The target is ferrous iron transport protein A from Anaerolineae.

Target sequence, possibly a single domain of the protein: MTLLEVPSGKRARLVKVHDSLRAKLKTHGLHIGDDLRILRVAPLGGPLLVEVNGREIALGRAVAEKIFVEVE

Starting nanobody, numbered sequentially along the chain: EVQLVESGGGLVQAGGSLRLSCVASGITISGKVLAWYRQPPGNERDWVATISPFGPNYADSVKGRFTVSRDNAKNTLYLQMNSLEPEDTATYYCWDMRRDIWGQGTLVTVSS

Folding the sequences together gives this model.
């Protein structure tokens, strides 16, 4: 499933990313196999607040649609 | 107590520029995720921009015209609005995403 589909508060593992995002995510320290936790989904078109590797980041919905995970 | 206070709104002609400020107290904004939302008259709030350690992110409708930034020394979030259009008329709010805290808003009116 895409990261956008994961319920708030759930943990997920990064399994695949769209090729267009691979370099950008690598630059920010996101790798296949990383554990992600959805902390909050901003309302009304806003981004996702995600915790990864001890850091909080905001991911736009268009980016989240291109990130594929397995819910744990 | 955490508070966010927006300022800098006003009347501006189409094509003009305006910079909004959101001063935070009770927290340090460095390294935090903060957002700007806006509520056009008679409509629901819409997301405008977010700033995080991953960098800024913008709604398509404002991309290339608006810039979100922060000044850690002043504990202040900014929204630089350029090439303003009448459709940008709204009350603008800042939001602390993790803590779910909103400011009271500042009104921006763009006239043709």

Every structure and outcome described here is a computed prediction, and none has been confirmed by experiment.

Round 1: What happens when the nanobody takes N57T in its CDR2 loop and W95Q in CDR3?

Result: The pair is predicted to be deleterious. It trades an amide for a branched alcohol and a large aromatic ring for a polar chain, but neither this variant nor the starting design docks convincingly, so contacts cannot explain the loss.

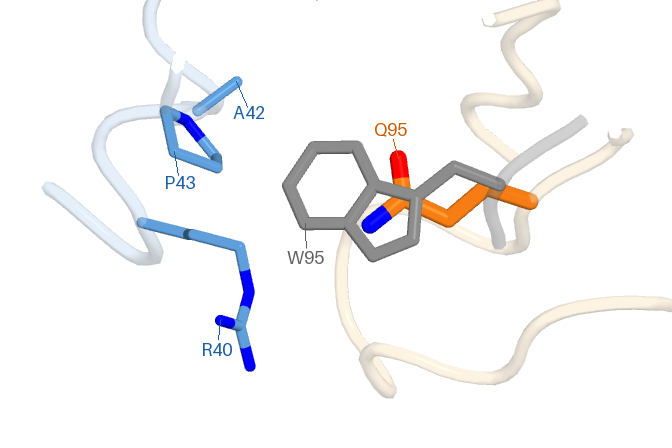
W95Q near target Arg40, Ala42 and Pro43, with the old side chain in gray, the new one in orange and the target's residues in blue. In every panel, a dashed line is a polar contact in that particular model; some don't hold up in repeat predictions, and the text doesn't count them.

Round 2: How does S52G, which removes a small CDR2 side chain, fare?

Result: The calculation disfavors it. Glycine gives up a hydroxyl and loosens the backbone, though without a reliable binding geometry either explanation is a guess.

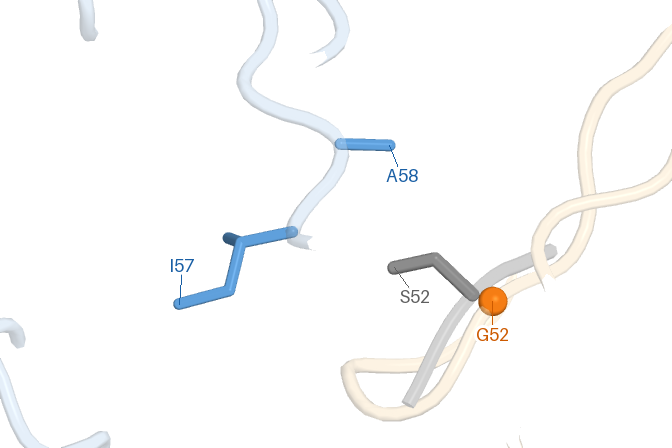
S52G beside target Ile57 and Ala58.

Round 3: What about N57S, a shorter polar residue in CDR2?

Result: This replacement is predicted to be neutral. The nanobody still has no well-defined place on the target, and the starting design stays.

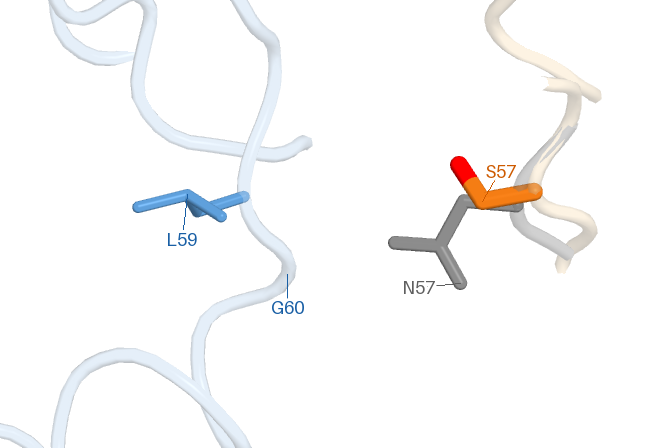
N57S with target Leu59 and Gly60.

Round 4: What do F54Y in CDR2 and M97F in CDR3 do together?

Result: They are disfavored by the calculation. One adds a hydroxyl to a ring and the other turns a flexible chain into a ring, but the complex remains too uncertain to interpret.

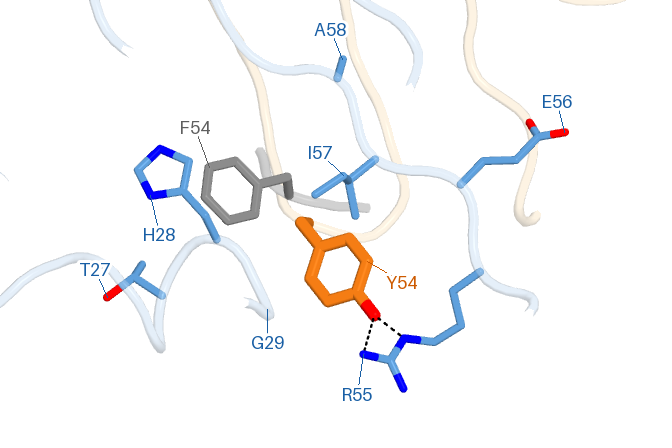
F54Y near target Thr27, His28, Glu56 and Ile57.

Round 5: How does N57W, a bulky aromatic residue in CDR2, compare?

Result: It is predicted to be beneficial and gives the best design so far. The nanobody now adopts a credible position, with its Trp57 lying against target Pro47, Ala58, Leu59, Gly60 and Val63 and hydrogen bonding to the Ala58 backbone. This mostly nonpolar patch probably suits a broad indole ring, which offers a hydrogen bond donor along with far more surface than asparagine, serine or threonine.

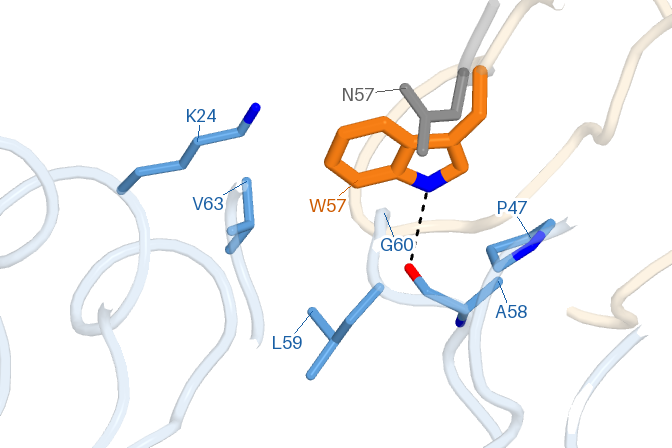
N57W among target Pro47, Ala58, Leu59, Gly60 and Val63.

Round 6: What follows from T50I in CDR2 and R98K in CDR3?

Result: The calculation disfavors the combination. Binder residue 50 touches target Pro47 either way. Lysine keeps arginine's salt bridge to target Glu51 but loses the one to Glu56. Binder Tyr37 also loses its hydrogen bond to the target's Pro43 backbone, so the cost may be spread across the interface.

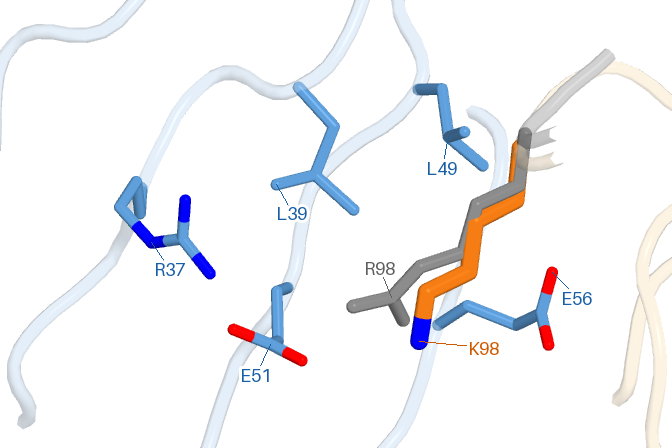
R98K with target Arg37, Leu39, Leu49, Glu51 and Glu56.

Round 7: What if M97Y and R98Y put adjacent tyrosines in CDR3?

Result: The pair is favored by the calculation, and both replacements are carried forward. Binder Tyr97 retains methionine's contacts with target Arg40, Ala42 and Leu49 and adds a hydrogen bond to the Pro47 backbone. Binder Tyr98 gives up the salt bridges but hydrogen bonds to target Glu56, stays against Leu49 and removes a positive charge from near Arg37. The added backbone bond and reduced repulsion could each help, and the round cannot separate them.

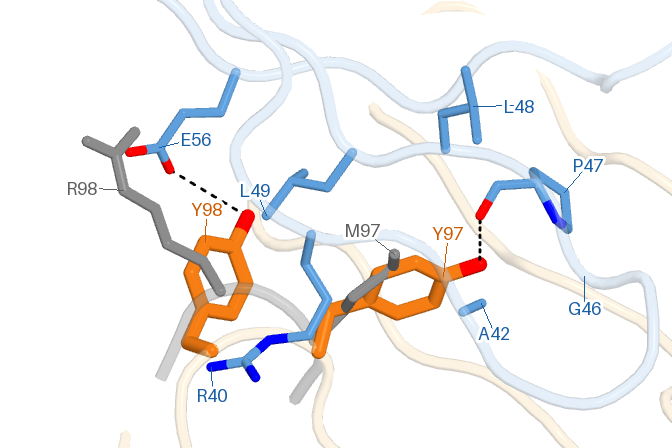
M97Y and R98Y with target Arg40, Ala42, Pro47, Leu49 and Glu56.

Round 8: How do F54N in CDR2 and Y97M in CDR3 fare?

Result: Together they are predicted to be deleterious. Binder Asn54 loses phenylalanine's contact with target Thr27 but gains hydrogen bonds to His28 and the Ala58 backbone. Binder Met97 touches only target Leu49, and neither it nor its neighbor Tyr98 keeps a backbone hydrogen bond to target Arg40. The loosened CDR3 may outweigh any gain in CDR2.

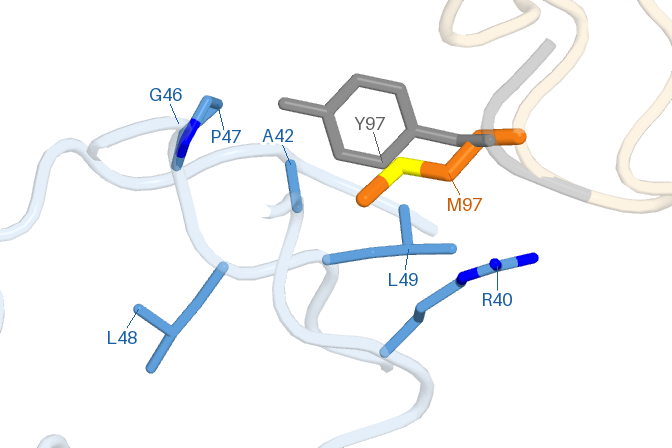
Y97M near target Arg40, Ala42, Pro47 and Leu49.

Round 9: What about flexible polar chains in CDR3, with Y97Q and Y98K?

Result: The calculation disfavors them, so the tyrosines stay. Binder Gln97 reproduces tyrosine's contacts, including the hydrogen bond to target Pro47. Binder Lys98 lies along target Leu39, Leu49 and Glu56 without bonding to the glutamate, and binder Trp57 parts from target His28. Those losses, or the greater flexibility, may be responsible.

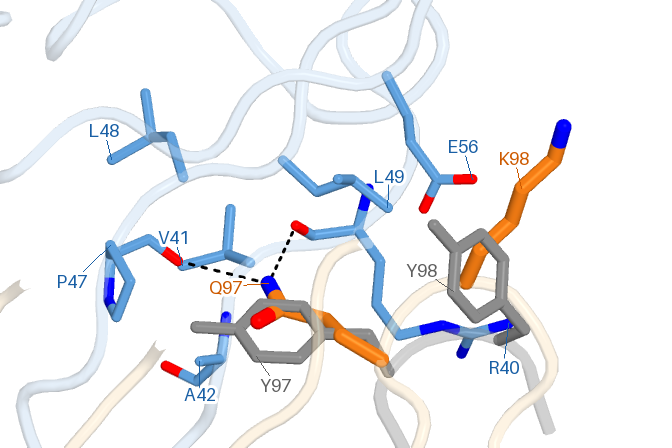
Y97Q and Y98K beside target Arg40, Pro47, Leu49 and Glu56.

Round 10: What does S30R, an added positive charge in CDR1, do?

Result: The predicted effect is neutral, and the replacement is not kept. Neither serine nor arginine makes lasting contact with the target, which likely explains the indifference.

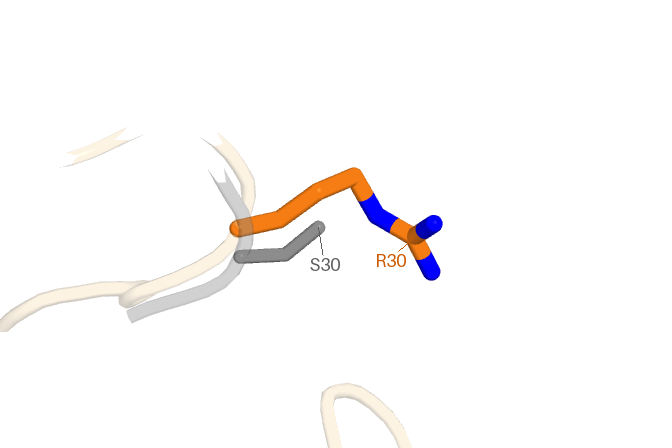
S30R, with no target residue close enough to be drawn.

Round 11: How does the design respond to V33T in CDR1 and Y97N in CDR3?

Result: The pair is predicted to be strongly deleterious. Binder Val33 had rested against target Leu49 and Ile57, and binder Tyr97 also covered that leucine. Now the nanobody cannot be placed reliably at all. Removing nonpolar surface from this patch is a plausible cause, though neither replacement can be singled out.

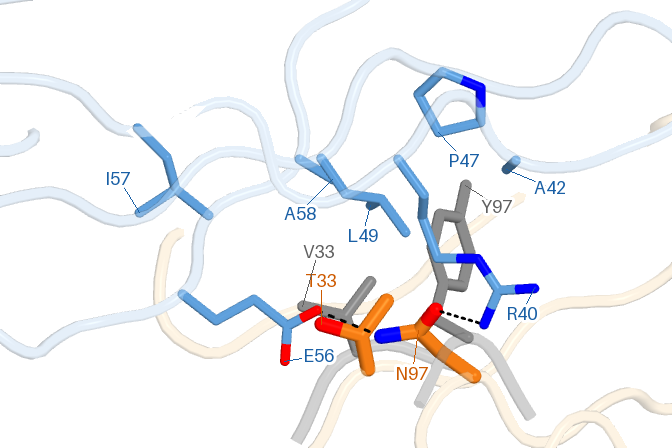
V33T and Y97N with target Arg40, Pro47, Leu49 and Ile57.

Round 12: What happens when F54N is paired with D100S in CDR3?

Result: The calculation favors this pair, and both join the best design so far. Binder Asn54 again hydrogen bonds to target His28 and the Ala58 backbone while staying against Ile57, this time with binder Tyr97 in place. Binder residue 100 only grazes target Arg40 as either aspartate or serine. The visible gains lie at position 54, but neither replacement is tested alone, so the credit remains unassigned.

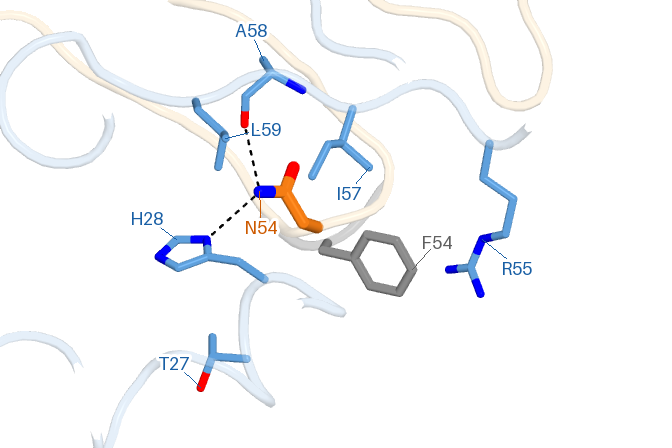
F54N near target Thr27, His28, Ile57 and Ala58.

Round 13: How do other rings in CDR3, Y97H and Y98F, compare?

Result: They are heavily disfavored by the calculation. Binder His97 still meets target Arg40 and Leu49 but loses Ala42 and the bond to Pro47, while binder Phe98 merely brushes target Glu56. Both lose their backbone hydrogen bonds to target Arg40. Aromatic character alone seems insufficient, perhaps because tyrosine's reach and hydroxyl help seat the loop.

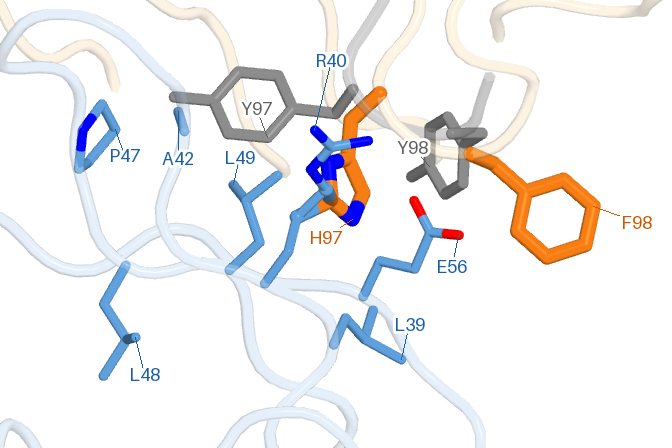
Y97H and Y98F among target Arg40, Ala42, Pro47, Leu49 and Glu56.

Round 14: What about S30R together with P53N in CDR2?

Result: The combination is predicted to be neutral and is not retained. Binder residue 30 still has no steady partner, and residue 53 only skims the target near Glu56. Binder Ser52 loses its hydrogen bond to target Ala58, and binder Val33 its contact with target Ile57, at no clear net cost.

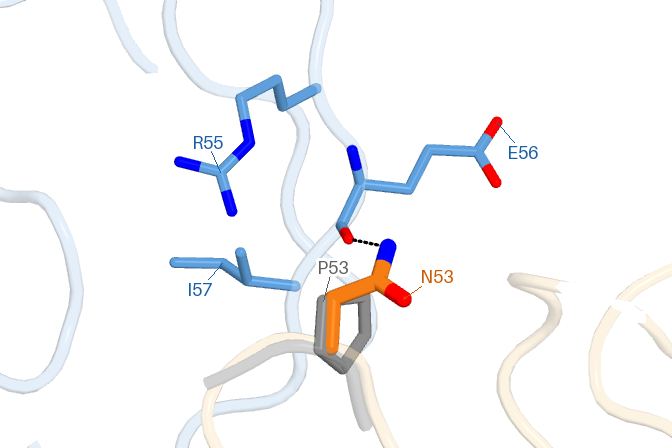
P53N beside target Arg55, Glu56 and Ile57.

Round 15: What is the effect of Y97F, which removes just a hydroxyl from CDR3?

Result: It is predicted to be deleterious. Binder Phe97 sits against target Ala42, Pro47 and Leu49 but cannot donate tyrosine's hydrogen bond to the Pro47 backbone. It also stops leaning on target Arg40, though its backbone bond there survives, and binder Trp57 slips off target Pro47. This single replacement isolates the hydroxyl, which probably helps hold the ring in position.

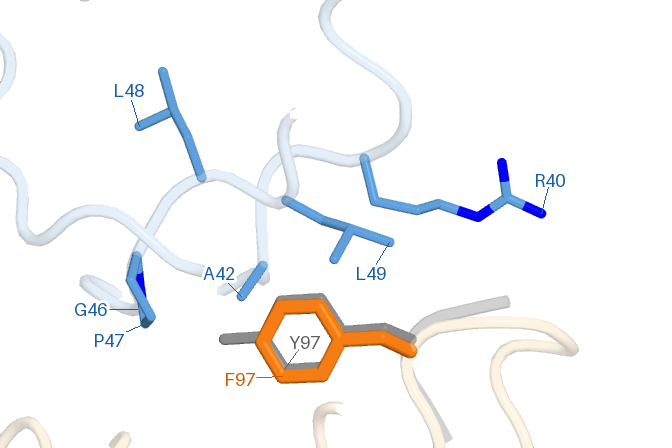
Y97F with target Arg40, Ala42, Pro47 and Leu49.

Round 16: What do V33A in CDR1 and N54I in CDR2 do?

Result: The calculation strongly disfavors them. Where valine reached target Leu49, Ile57 and Ala58, alanine scarcely reaches Leu49. Isoleucine stays against target His28 and Ile57 but cannot make asparagine's hydrogen bonds, and binder Tyr97 lets go of target Arg40. Lost nonpolar contact and lost polar pairing may both contribute.

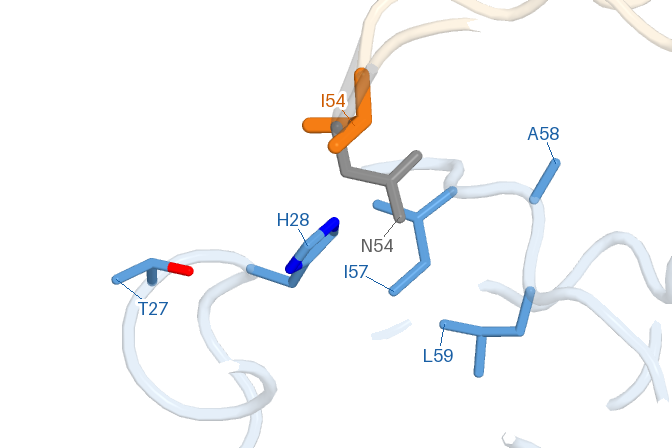
N54I near target Thr27, His28, Ile57 and Ala58.

Round 17: What if W57N and Y97M restore two of the starting residues?

Result: The reversal is predicted to be highly deleterious. Tryptophan's broad footprint shrinks to a faint touch on target Gly60. Binder Met97 keeps much of tyrosine's contact surface but lacks its hydrogen bond to target Pro47. New contacts from binder framework residues Arg45 and Trp47 to target Leu44 evidently do not compensate.

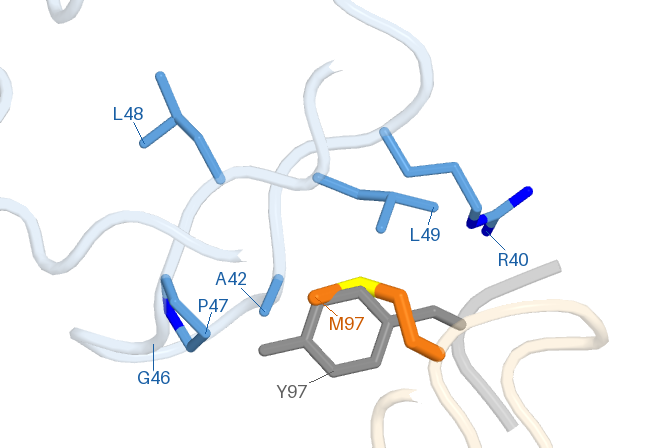
Y97M beside target Arg40, Ala42, Pro47 and Leu49.

Round 18: How do T50V in CDR2 and W95L in CDR3 fare?

Result: The pair is disfavored by a wide margin in the calculation. Binder Val50 still meets target Pro47, while the smaller Leu95 keeps target Pro43 but loses Ala42. Hydrogen bonds from binder Ser52 to target Ala58 and from the binder's Tyr98 backbone to target Arg40 also vanish, suggesting a wider shift that either replacement could cause.

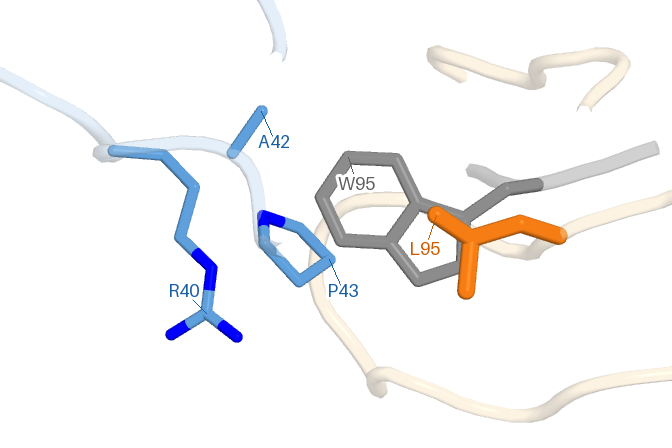
W95L with target Arg40, Ala42 and Pro43.

The best design overall comes from round 12 and carries F54N, N57W, M97Y, R98Y and D100S. The calculation favors it far above the starting nanobody, although its predicted interface is only moderately confident.

Final sequence: EVQLVESGGGLVQAGGSLRLSCVASGITISGKVLAWYRQPPGNERDWVATISPNGPWYADSVKGRFTVSRDNAKNTLYLQMNSLEPEDTATYYCWDYYRSIWGQGTLVTVSS

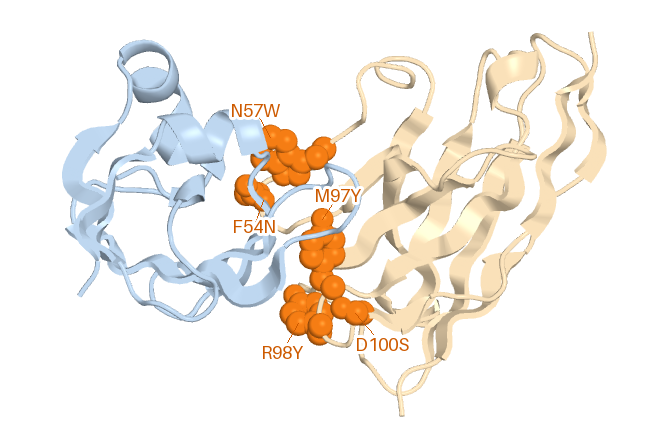
The whole final complex, with the target in pale blue, the binder in pale orange and the side chains that differ from the start as orange spheres.

Against this target, the predictions favor side chains that cover nonpolar surface while also hydrogen bonding, often to exposed backbone. The clearest cases are tryptophan at binder position 57, spanning target Pro47, Leu59 and Val63 and bonding to Ala58, and tyrosine at binder position 97, with its hydroxyl on the target's Pro47 backbone. Paired replacements give less direct support for binder Tyr98 beside target Leu49 and Glu56, and for a small amide at binder position 54 facing target His28 and Ala58.

The predictions also favor keeping binder Val33 against target Leu49 and Ile57, and binder Trp95 against target Ala42 and Pro43. Binder Tyr37, Trp47 and Thr50 complete the modelled interface along the target loop from Pro43 to Pro47, while binder positions 30 and 53 tolerate the replacements tried. The changes to avoid, by these calculations, are those that shrink the nonpolar anchors, strip the CDR3 tyrosines of their hydroxyls or pull that loop's backbone away from target Arg40.